A nanobody against a DUF6482 family protein

The target is a DUF6482 family protein from Alteromonadaceae: MRYKLSVVVSKQVSIDLLEVQSFESNVYLVKLTINGVEGLLYGDTDSPVRFMSANQIRETFENNAIQDAYLIHQSYYDEMIGNPPSANEPMRIPFSMSLPY

The starting nanobody, numbered sequentially rather than by an antibody scheme: QVQLQESGGGLVQAGGSLRLSCAASGSNGRFSIMGWYRQAPGKEREFVATILRSGLAEYADSVKGRFTISRDNAKNTVYLQMNSLKPEDTAVYYCAVTLPTTDLSGPIEAYWGQGTQVTVSS

Predicted starting complex, target first:
Amino acid sequence: MRYKLSVVVSKQVSIDLLEVQSFESNVYLVKLTINGVEGLLYGDTDSPVRFMSANQIRETFENNAIQDAYLIHQSYYDEMIGNPPSANEPMRIPFSMSLPY
Amino acid sequence: QVQLQESGGGLVQAGGSLRLSCAASGSNGRFSIMGWYRQAPGKEREFVATILRSGLAEYADSVKGRFTISRDNAKNTVYLQMNSLKPEDTAVYYCAVTLPTTDLSGPIEAYWGQGTQVTVSS
Repeated sequence: MRYKLSVVVSKQVSIDLLEVQSFESNVYLVKLTINGVEGLLYGDTDSPVRFMSANQIRETFENNAIQDAYLIHQSYYDEMIGNPPSANEPMRIPFSMSLPY
Repeated sequence: QVQLQESGGGLVQAGGSLRLSCAASGSNGRFSIMGWYRQAPGKEREFVATILRSGLAEYADSVKGRFTISRDNAKNTVYLQMNSLKPEDTAVYYCAVTLPTTDLSGPIEAYWGQGTQVTVSS
């Protein structure tokens, strides 16, 4: 499933789950679950939206109701504990949608 | 009612620079997306750049690296810095803005400026 960023933001869509996917420094993708349907966030150029910071994500969705949000970081988990048999499981950390002051 | 005031167009030599501005007023609303589109004679209107309140920007491939979009949320104003201009950039440039809505069934309401002419001579 694909969610178009312009539609989600402009229609102020209610979001059940927002998942921030961190792959490398300063590159973030976002998955949304809306009415139980999971999808990756895409731009108008038909490419996944790449966010440059956690705060950019918070500001982008400032007017959307978000029930839950998590940060998913594969590289951090692998770097911390090496490669045990379960190292493929992502680290899920609660992600605050509140902006810092 | 939403009103858009565009400025900054004009005639410039190839390799030159221009800065377009568009001030949006009316509705008292916070515009969700602001952007620029252009239309050359005999061609369809094409996407140039958009920017969200968060500063997240998207560019057409033809302008990446030469144009920079920015916005001032306090002034509801969007800017397009156009560098390294080429004759093929000659067009009428239109400012466009959207208002947020909770009407999931209806279209996204977009408002358009009257356009400003940009002419790039060789």

All structures and binding outcomes here are computed, and none has been measured.

After p.Ser32Asn/p.Ala57Thr/p.Ile108Val, the binder is predicted to gain affinity over the starting design. A molecule with no reliable pose now has one. Val108 in CDR3 packs against target Ser10 and Lys11, Asn32 in CDR1 grazes target Val9 and Ser10, and Thr57 in CDR2 makes no steady contact. The credit cannot be divided among them. This mutant becomes the template, the best design so far, on which further substitutions are made.

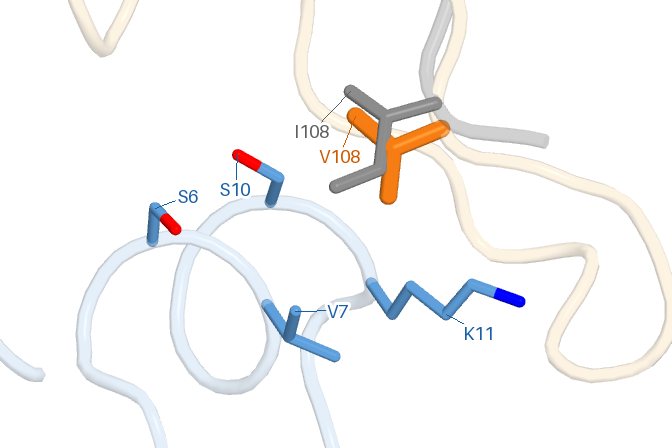
The p.Ile108Val substitution near target Ser6, Val7, Ser10 and Lys11, with the old side chain gray, the new one orange and target residues blue. The close-ups each come from a single predicted structure, whose polar contacts are dashed; the text follows the consensus of the predictions, so the two can differ.

Against the target, p.Ser54Arg/p.Thr101Ser/p.Asp103Pro makes for a far worse predicted binder, with no dependable pose. In the template, Ser54 of CDR2 packs against Glu59 and Thr60 on a target helix and hydrogen-bonds to Thr60. Arginine may be too long for that site, while proline could distort CDR3 beside the backbone hydrogen bond from binder Thr101 to target Ser10.

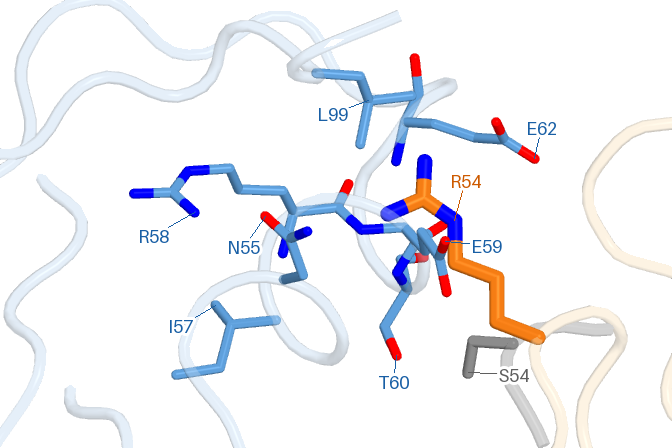
The p.Ser54Arg substitution on the template's pose, near target Arg58, Glu59, Thr60 and Glu62.

Mutant p.Asn32Ser/p.Ser54Ala/p.Pro107Leu behaves in the prediction as a severely compromised binder that cannot be placed reliably. The binder's Asn32 and Pro107 make only glancing contacts, whereas alanine at 54 removes a hydroxyl suited to bonding with target Thr60. That loss is a plausible cause, though the other substitutions may alter loop shape.

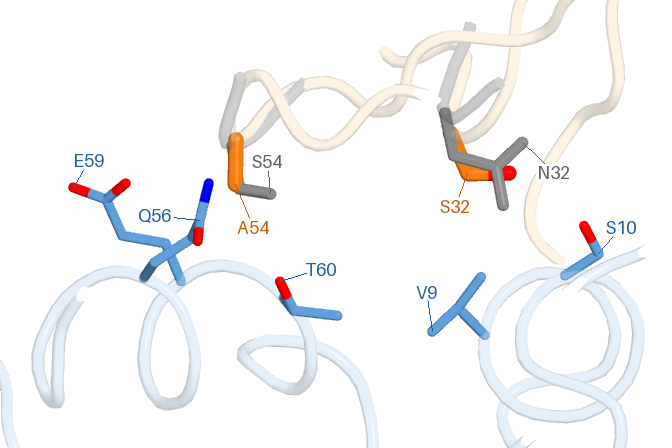
The p.Ser54Ala and p.Asn32Ser substitutions with target Val9, Ser10, Gln56, Glu59 and Thr60.

The p.Ser54Thr/p.Tyr59Arg/p.Pro107Val mutant is expected to bind much less tightly than the template. Threonine keeps the hydroxyl, yet the pose is lost. Its extra methyl may crowd target Glu59 and Thr60, or the fault may lie with replacing binder Tyr59 and Pro107, which brush target Thr45 and Lys11 respectively.

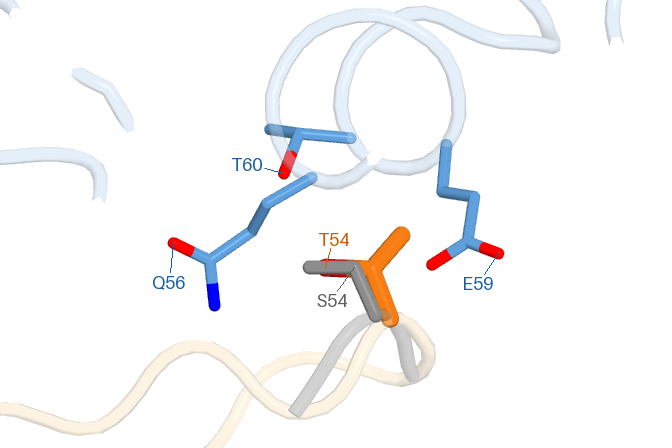
The p.Ser54Thr substitution on the template's pose, beside target Gln56, Glu59 and Thr60.

Compared with the template, p.Ser54Glu/p.Leu99Trp/p.Thr101Ala ranks far lower for predicted binding and has no settled pose. Glutamate brings a longer side chain and a like charge toward target Glu59. In CDR3, tryptophan adds bulk where Leu99 just reaches target Ser10, and alanine shortens a residue that packs on target Lys11.

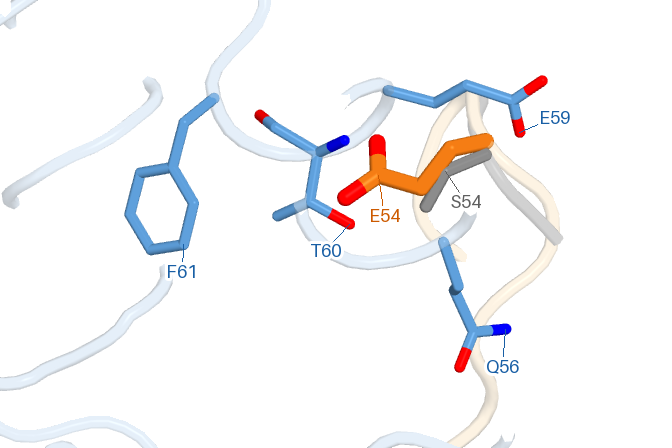
The p.Ser54Glu substitution on the template's pose, near target Gln56, Glu59, Thr60 and Phe61.

With p.Ser54Arg/p.Asp103Gly/p.Gly106Ile, the binder shows a large loss in computed affinity, and its pose is again uncertain. Mutants with either charge at binder position 54 fare poorly, which suggests that fit matters more than charge there. Isoleucine also restricts the backbone at binder Gly106, which hydrogen-bonds to target Lys11 in the template.

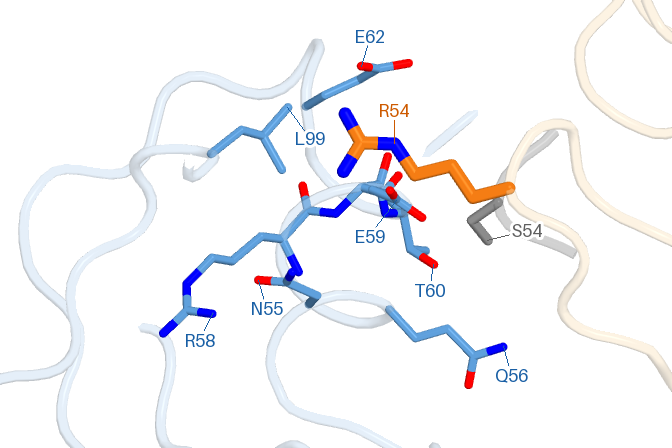
The p.Ser54Arg substitution on the template's pose, among target Gln56, Arg58, Glu59, Thr60 and Glu62.

The substitutions p.Ser54Ala/p.Tyr59Asn/p.Pro107Arg make for a much weaker modelled binder, without a credible pose. Alanine again gives up the hydroxyl facing target Thr60, and asparagine removes a ring at the edge of target Thr45. Arginine at 107 may also be repelled by target Lys11.

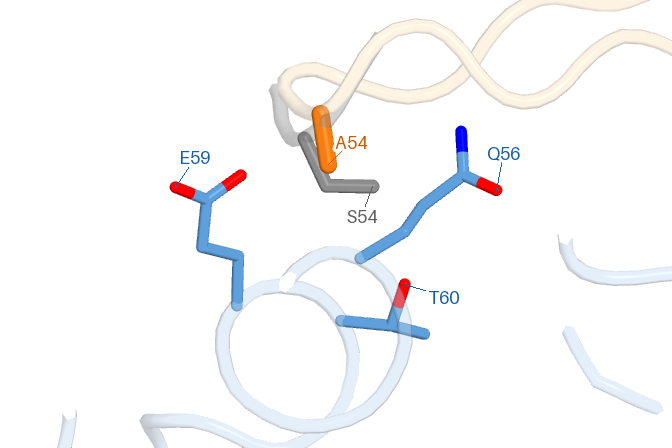
The p.Ser54Ala substitution beside target Gln56, Glu59 and Thr60.

Mutant p.Thr101Ser/p.Thr102Ser/p.Asp103Ser is modelled as roughly equivalent to the template, which is retained. Ser101 keeps the hydrogen bond to target Ser10, as suits a bond between backbones. Packing by binder residues 101 and 104 on target Lys11 disappears, along with the light contacts of 102 and 103. These side-chain contacts seem to contribute little.

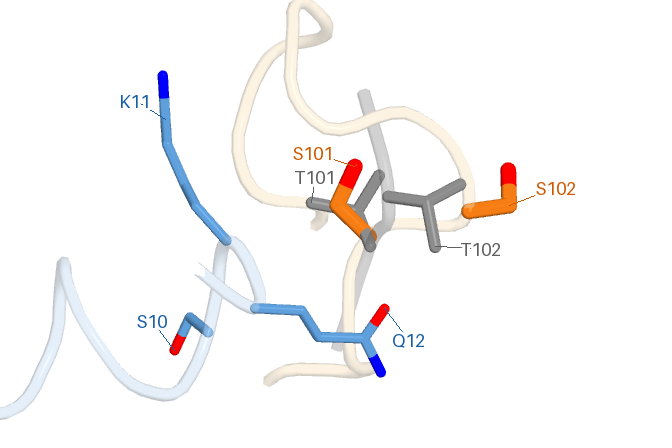
The p.Thr101Ser and p.Thr102Ser substitutions near target Ser10, Lys11 and Gln12.

The p.Gly55Tyr/p.Leu99Gln/p.Val108Trp mutant is predicted to bind about as tightly as the template and is not carried forward. Trp108 packs on target Ser10 and Lys11 as valine does, while Tyr55 and Gln99 still only skim target Gln56 and Ser10. Elsewhere, binder Phe47 packs on target Asp44, binder Arg53 forms a salt bridge with target Glu62, and the backbone of binder Thr101 hydrogen-bonds to target Gln12. Positions 55 and 108 appear to have room for rings, but the added contacts bring no clear benefit.

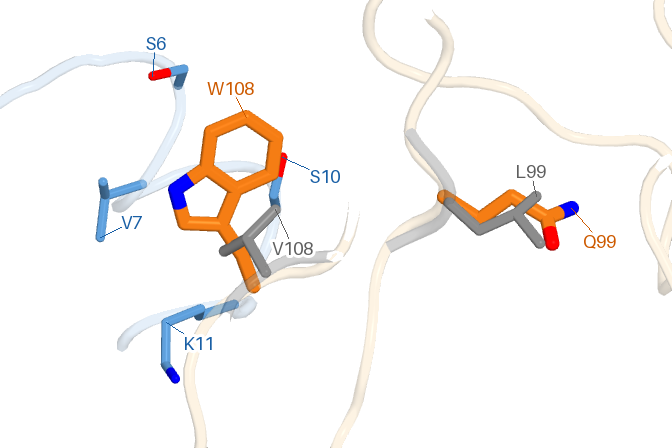
The p.Val108Trp and p.Leu99Gln substitutions with target Ser6, Val7, Ser10 and Lys11.

Set against the template, p.Leu56Arg/p.Tyr59Asp/p.Thr101Arg ranks much lower for computed binding, and no firm pose emerges. Leu56 of CDR2 normally lies against target Val49, Phe51 and Gln56, a largely nonpolar patch that probably accommodates a charge poorly. Asp59 also adds negative charge near the target's Asp44 loop, and Arg101 adds positive charge near target Lys11.

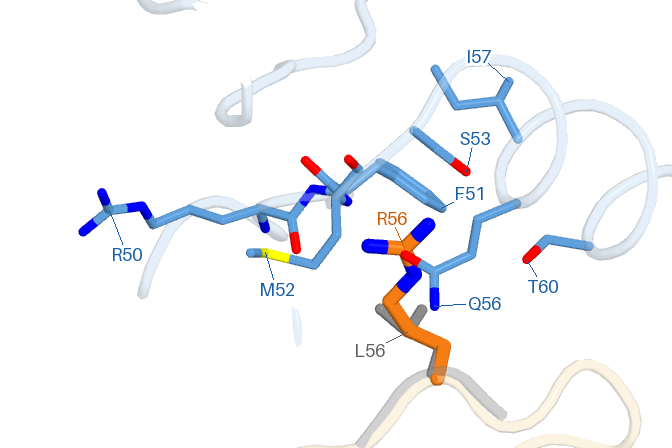
The p.Leu56Arg substitution on the template's pose, near target Arg50, Phe51, Gln56 and Thr60.

After p.Leu52Met/p.Ser54Gln/p.Thr102Leu, the binder is expected to lose much of its affinity, and it has no reliable placement. Methionine replaces the CDR2 leucine that packs on target Leu5, and glutamine may overreach the hydrogen bond to target Thr60. Binder Thr102 is a less likely source, since its faint contacts have already proved dispensable.

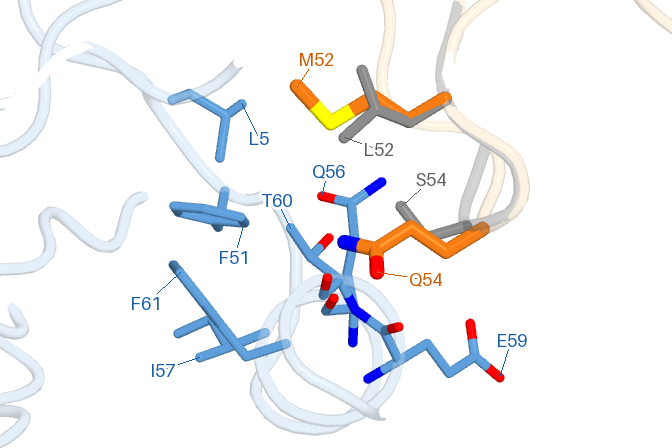
The p.Ser54Gln and p.Leu52Met substitutions on the template's pose, with target Leu5, Gln56, Glu59 and Thr60.

Against the target, p.Leu52Ile/p.Asp103Trp/p.Gly106Arg gives a far poorer predicted binder that fails to dock convincingly. Isoleucine is as hydrophobic as leucine but branches closer to the backbone, so it may meet target Leu5 differently. Tryptophan and arginine also add considerable bulk near target Lys11, where the backbone of binder Gly106 forms its hydrogen bond.

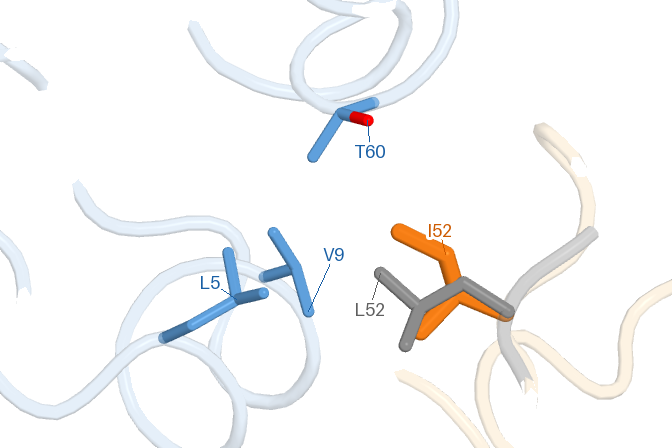
The p.Leu52Ile substitution near target Leu5, Val9 and Thr60.

Mutant p.Thr98Val/p.Pro107Gly/p.Ala110Thr behaves in the model as a greatly improved binder and becomes the template. Val98 lightly touches target Ser6 as well as Ser10, Gly107 still brushes target Lys11, and Thr110 makes no steady contact. Binder Pro100 shifts its packing from target Gln12 to Ser10, and framework Phe47 settles on target Asp44. The backbone bond from binder Thr101 to target Ser10 is lost, as is packing of binder Leu104 on target Lys11. The contacts alone do not explain so large a gain, though a more flexible CDR3 may seat itself better.

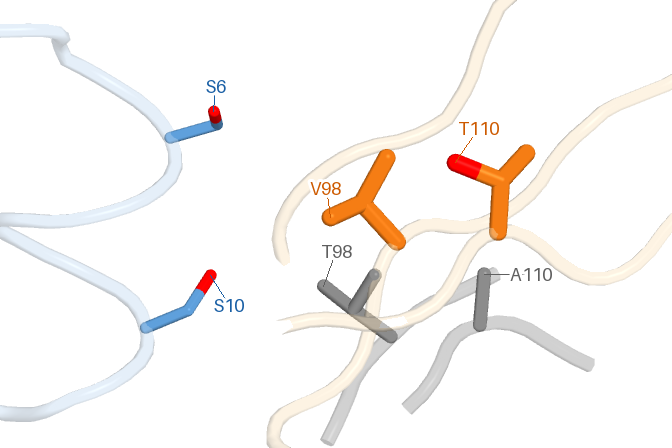
The p.Thr98Val and p.Ala110Thr substitutions with target Ser6 and Ser10.

The p.Leu52Ile/p.Ser54Ala/p.Val98Gly mutant is computed to bind far less tightly than this new template, and its pose is unresolved. It alters both the packing on target Leu5 and the hydrogen bond to target Thr60. Glycine at 98 also removes a side chain near target Ser6 and Ser10 and may loosen the base of CDR3.

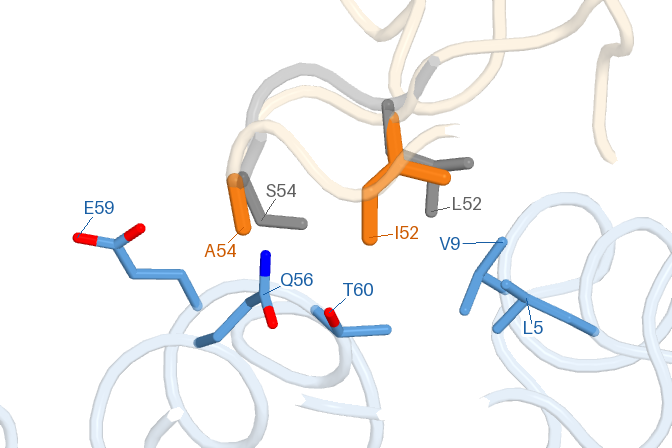
The p.Ser54Ala and p.Leu52Ile substitutions with target Leu5, Val9, Gln56, Glu59 and Thr60.

Relative to the template, p.Leu52Trp/p.Gly106Gln/p.Gly107Leu ranks far lower for predicted binding, with no trustworthy pose. Tryptophan may be too large against target Leu5. With methionine and isoleucine also appearing only in much weaker mutants, shape seems to matter at 52 beyond hydrophobicity. Replacing both glycines, which barely reach target Lys11, could also stiffen CDR3.

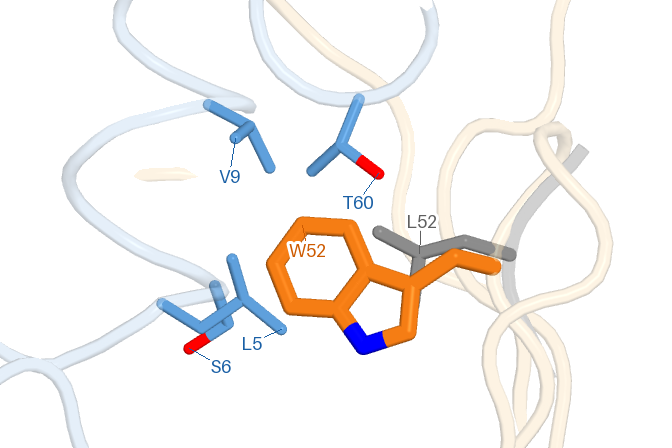
The p.Leu52Trp substitution on the template's pose, near target Leu5, Ser6, Val9 and Thr60.

Following p.Gly55Thr/p.Glu58Asn/p.Val98Tyr, the binder shows a steep fall in modelled affinity and no stable placement. Glu58 of CDR2 packs along target Gly43, Asp44 and Thr45, hydrogen-bonding to the backbone of the latter two and to the Thr45 side chain, despite the like charge of Asp44. Asparagine removes that repulsion but may be too short to keep the bonds. Threonine at 55 or the bulky tyrosine at 98 may also contribute.

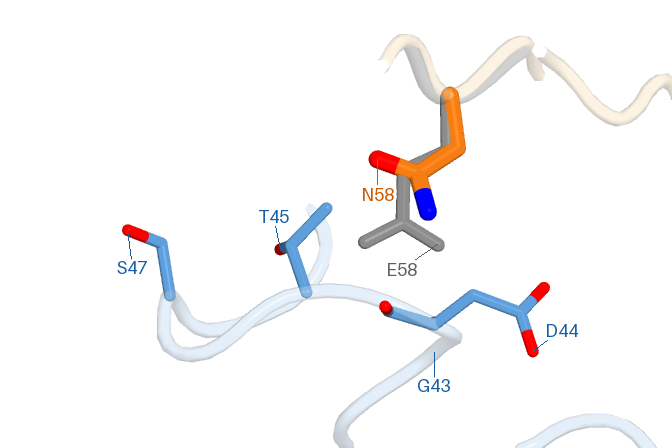
The p.Glu58Asn substitution on the template's pose, beside target Gly43, Asp44, Thr45 and Ser47.

The substitutions p.Thr101Ser/p.Asp103Ser/p.Leu104Val make for a better predicted binder, which becomes the template. These CDR3 positions have no steady target contact beforehand, and each now grazes target Lys11, too lightly to explain the gain. Both serines also occur in a neutral mutant of an earlier template, so the benefit may depend on Val104 or on the altered loop around them.

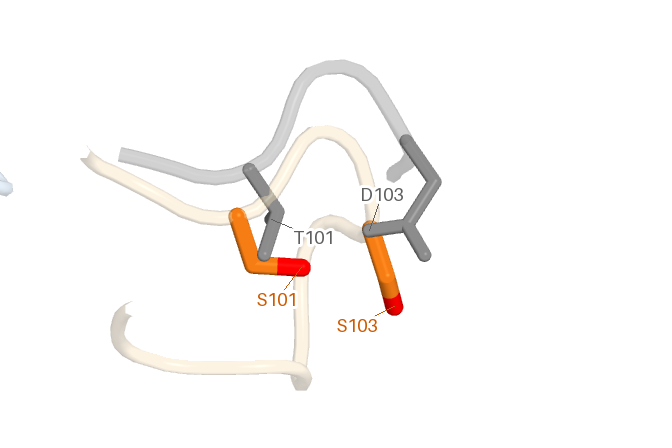
The p.Thr101Ser and p.Asp103Ser substitutions, with no target residue close enough to be drawn.

Mutant p.Pro100Tyr/p.Ser103Arg/p.Val108Pro is predicted to be a badly compromised binder, lacking a reliable pose. In the template, Pro100 packs on target Ser10 and Val108 now rests on target Val7. Removing one proline and introducing another probably reshapes the loop that holds both contacts, while Arg103 brings a like charge toward target Lys11.

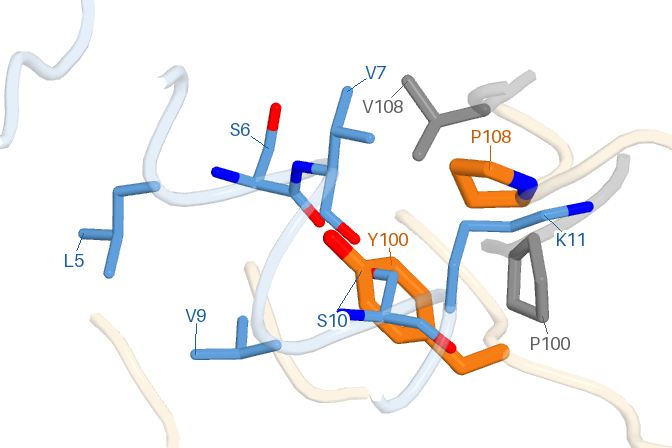
The p.Pro100Tyr and p.Val108Pro substitutions on the template's pose, near target Ser6, Val7, Val9, Ser10 and Lys11.

The best design overall combines p.Ser32Asn/p.Ala57Thr/p.Ile108Val, p.Thr98Val/p.Pro107Gly/p.Ala110Thr and p.Thr101Ser/p.Asp103Ser/p.Leu104Val. Its interface is confidently modelled, and its predicted binding is far better than that of the starting design.

Its sequence is: QVQLQESGGGLVQAGGSLRLSCAASGSNGRFNIMGWYRQAPGKEREFVATILRSGLTEYADSVKGRFTISRDNAKNTVYLQMNSLKPEDTAVYYCAVVLPSTSVSGGVETYWGQGTQVTVSS

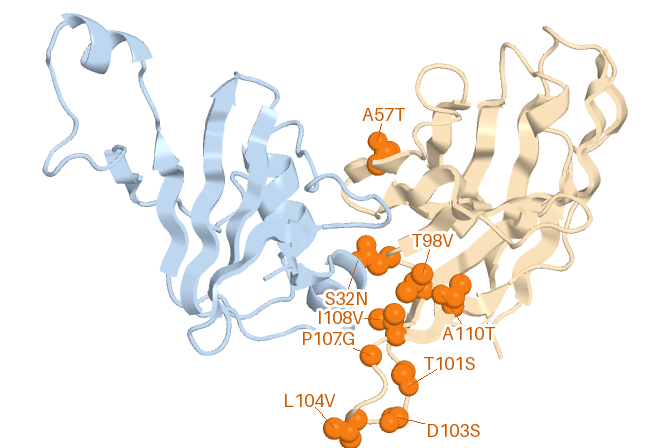
The final complex, with the target pale blue, the binder pale orange and side chains that differ from the start as orange spheres.

The predictions favor a binder that keeps its CDR2 contacts: Leu52 against target Leu5, the small hydroxyl-bearing Ser54 at target Glu59 and Thr60, Leu56 on the patch around target Val49 and Phe51, and Glu58 bonded to the target's Asp44–Thr45 loop, with framework Phe47 alongside. On the target's N-terminal helix they favor nonpolar packing, with Ile33 on Ser6 and Val9, Pro100 on Ser10, and Val108 on Val7. The rest of CDR3 does best with valine at 98, glycines at 106 and 107, and small residues at 101, 103 and 104.

The predictions discourage replacing binder residues 52, 54, 56 or 58, even conservatively, adding positive charge near target Lys11, and placing new prolines in CDR3. Because every mutant carries several substitutions, these preferences are inferred from combinations, and none is established for a single residue.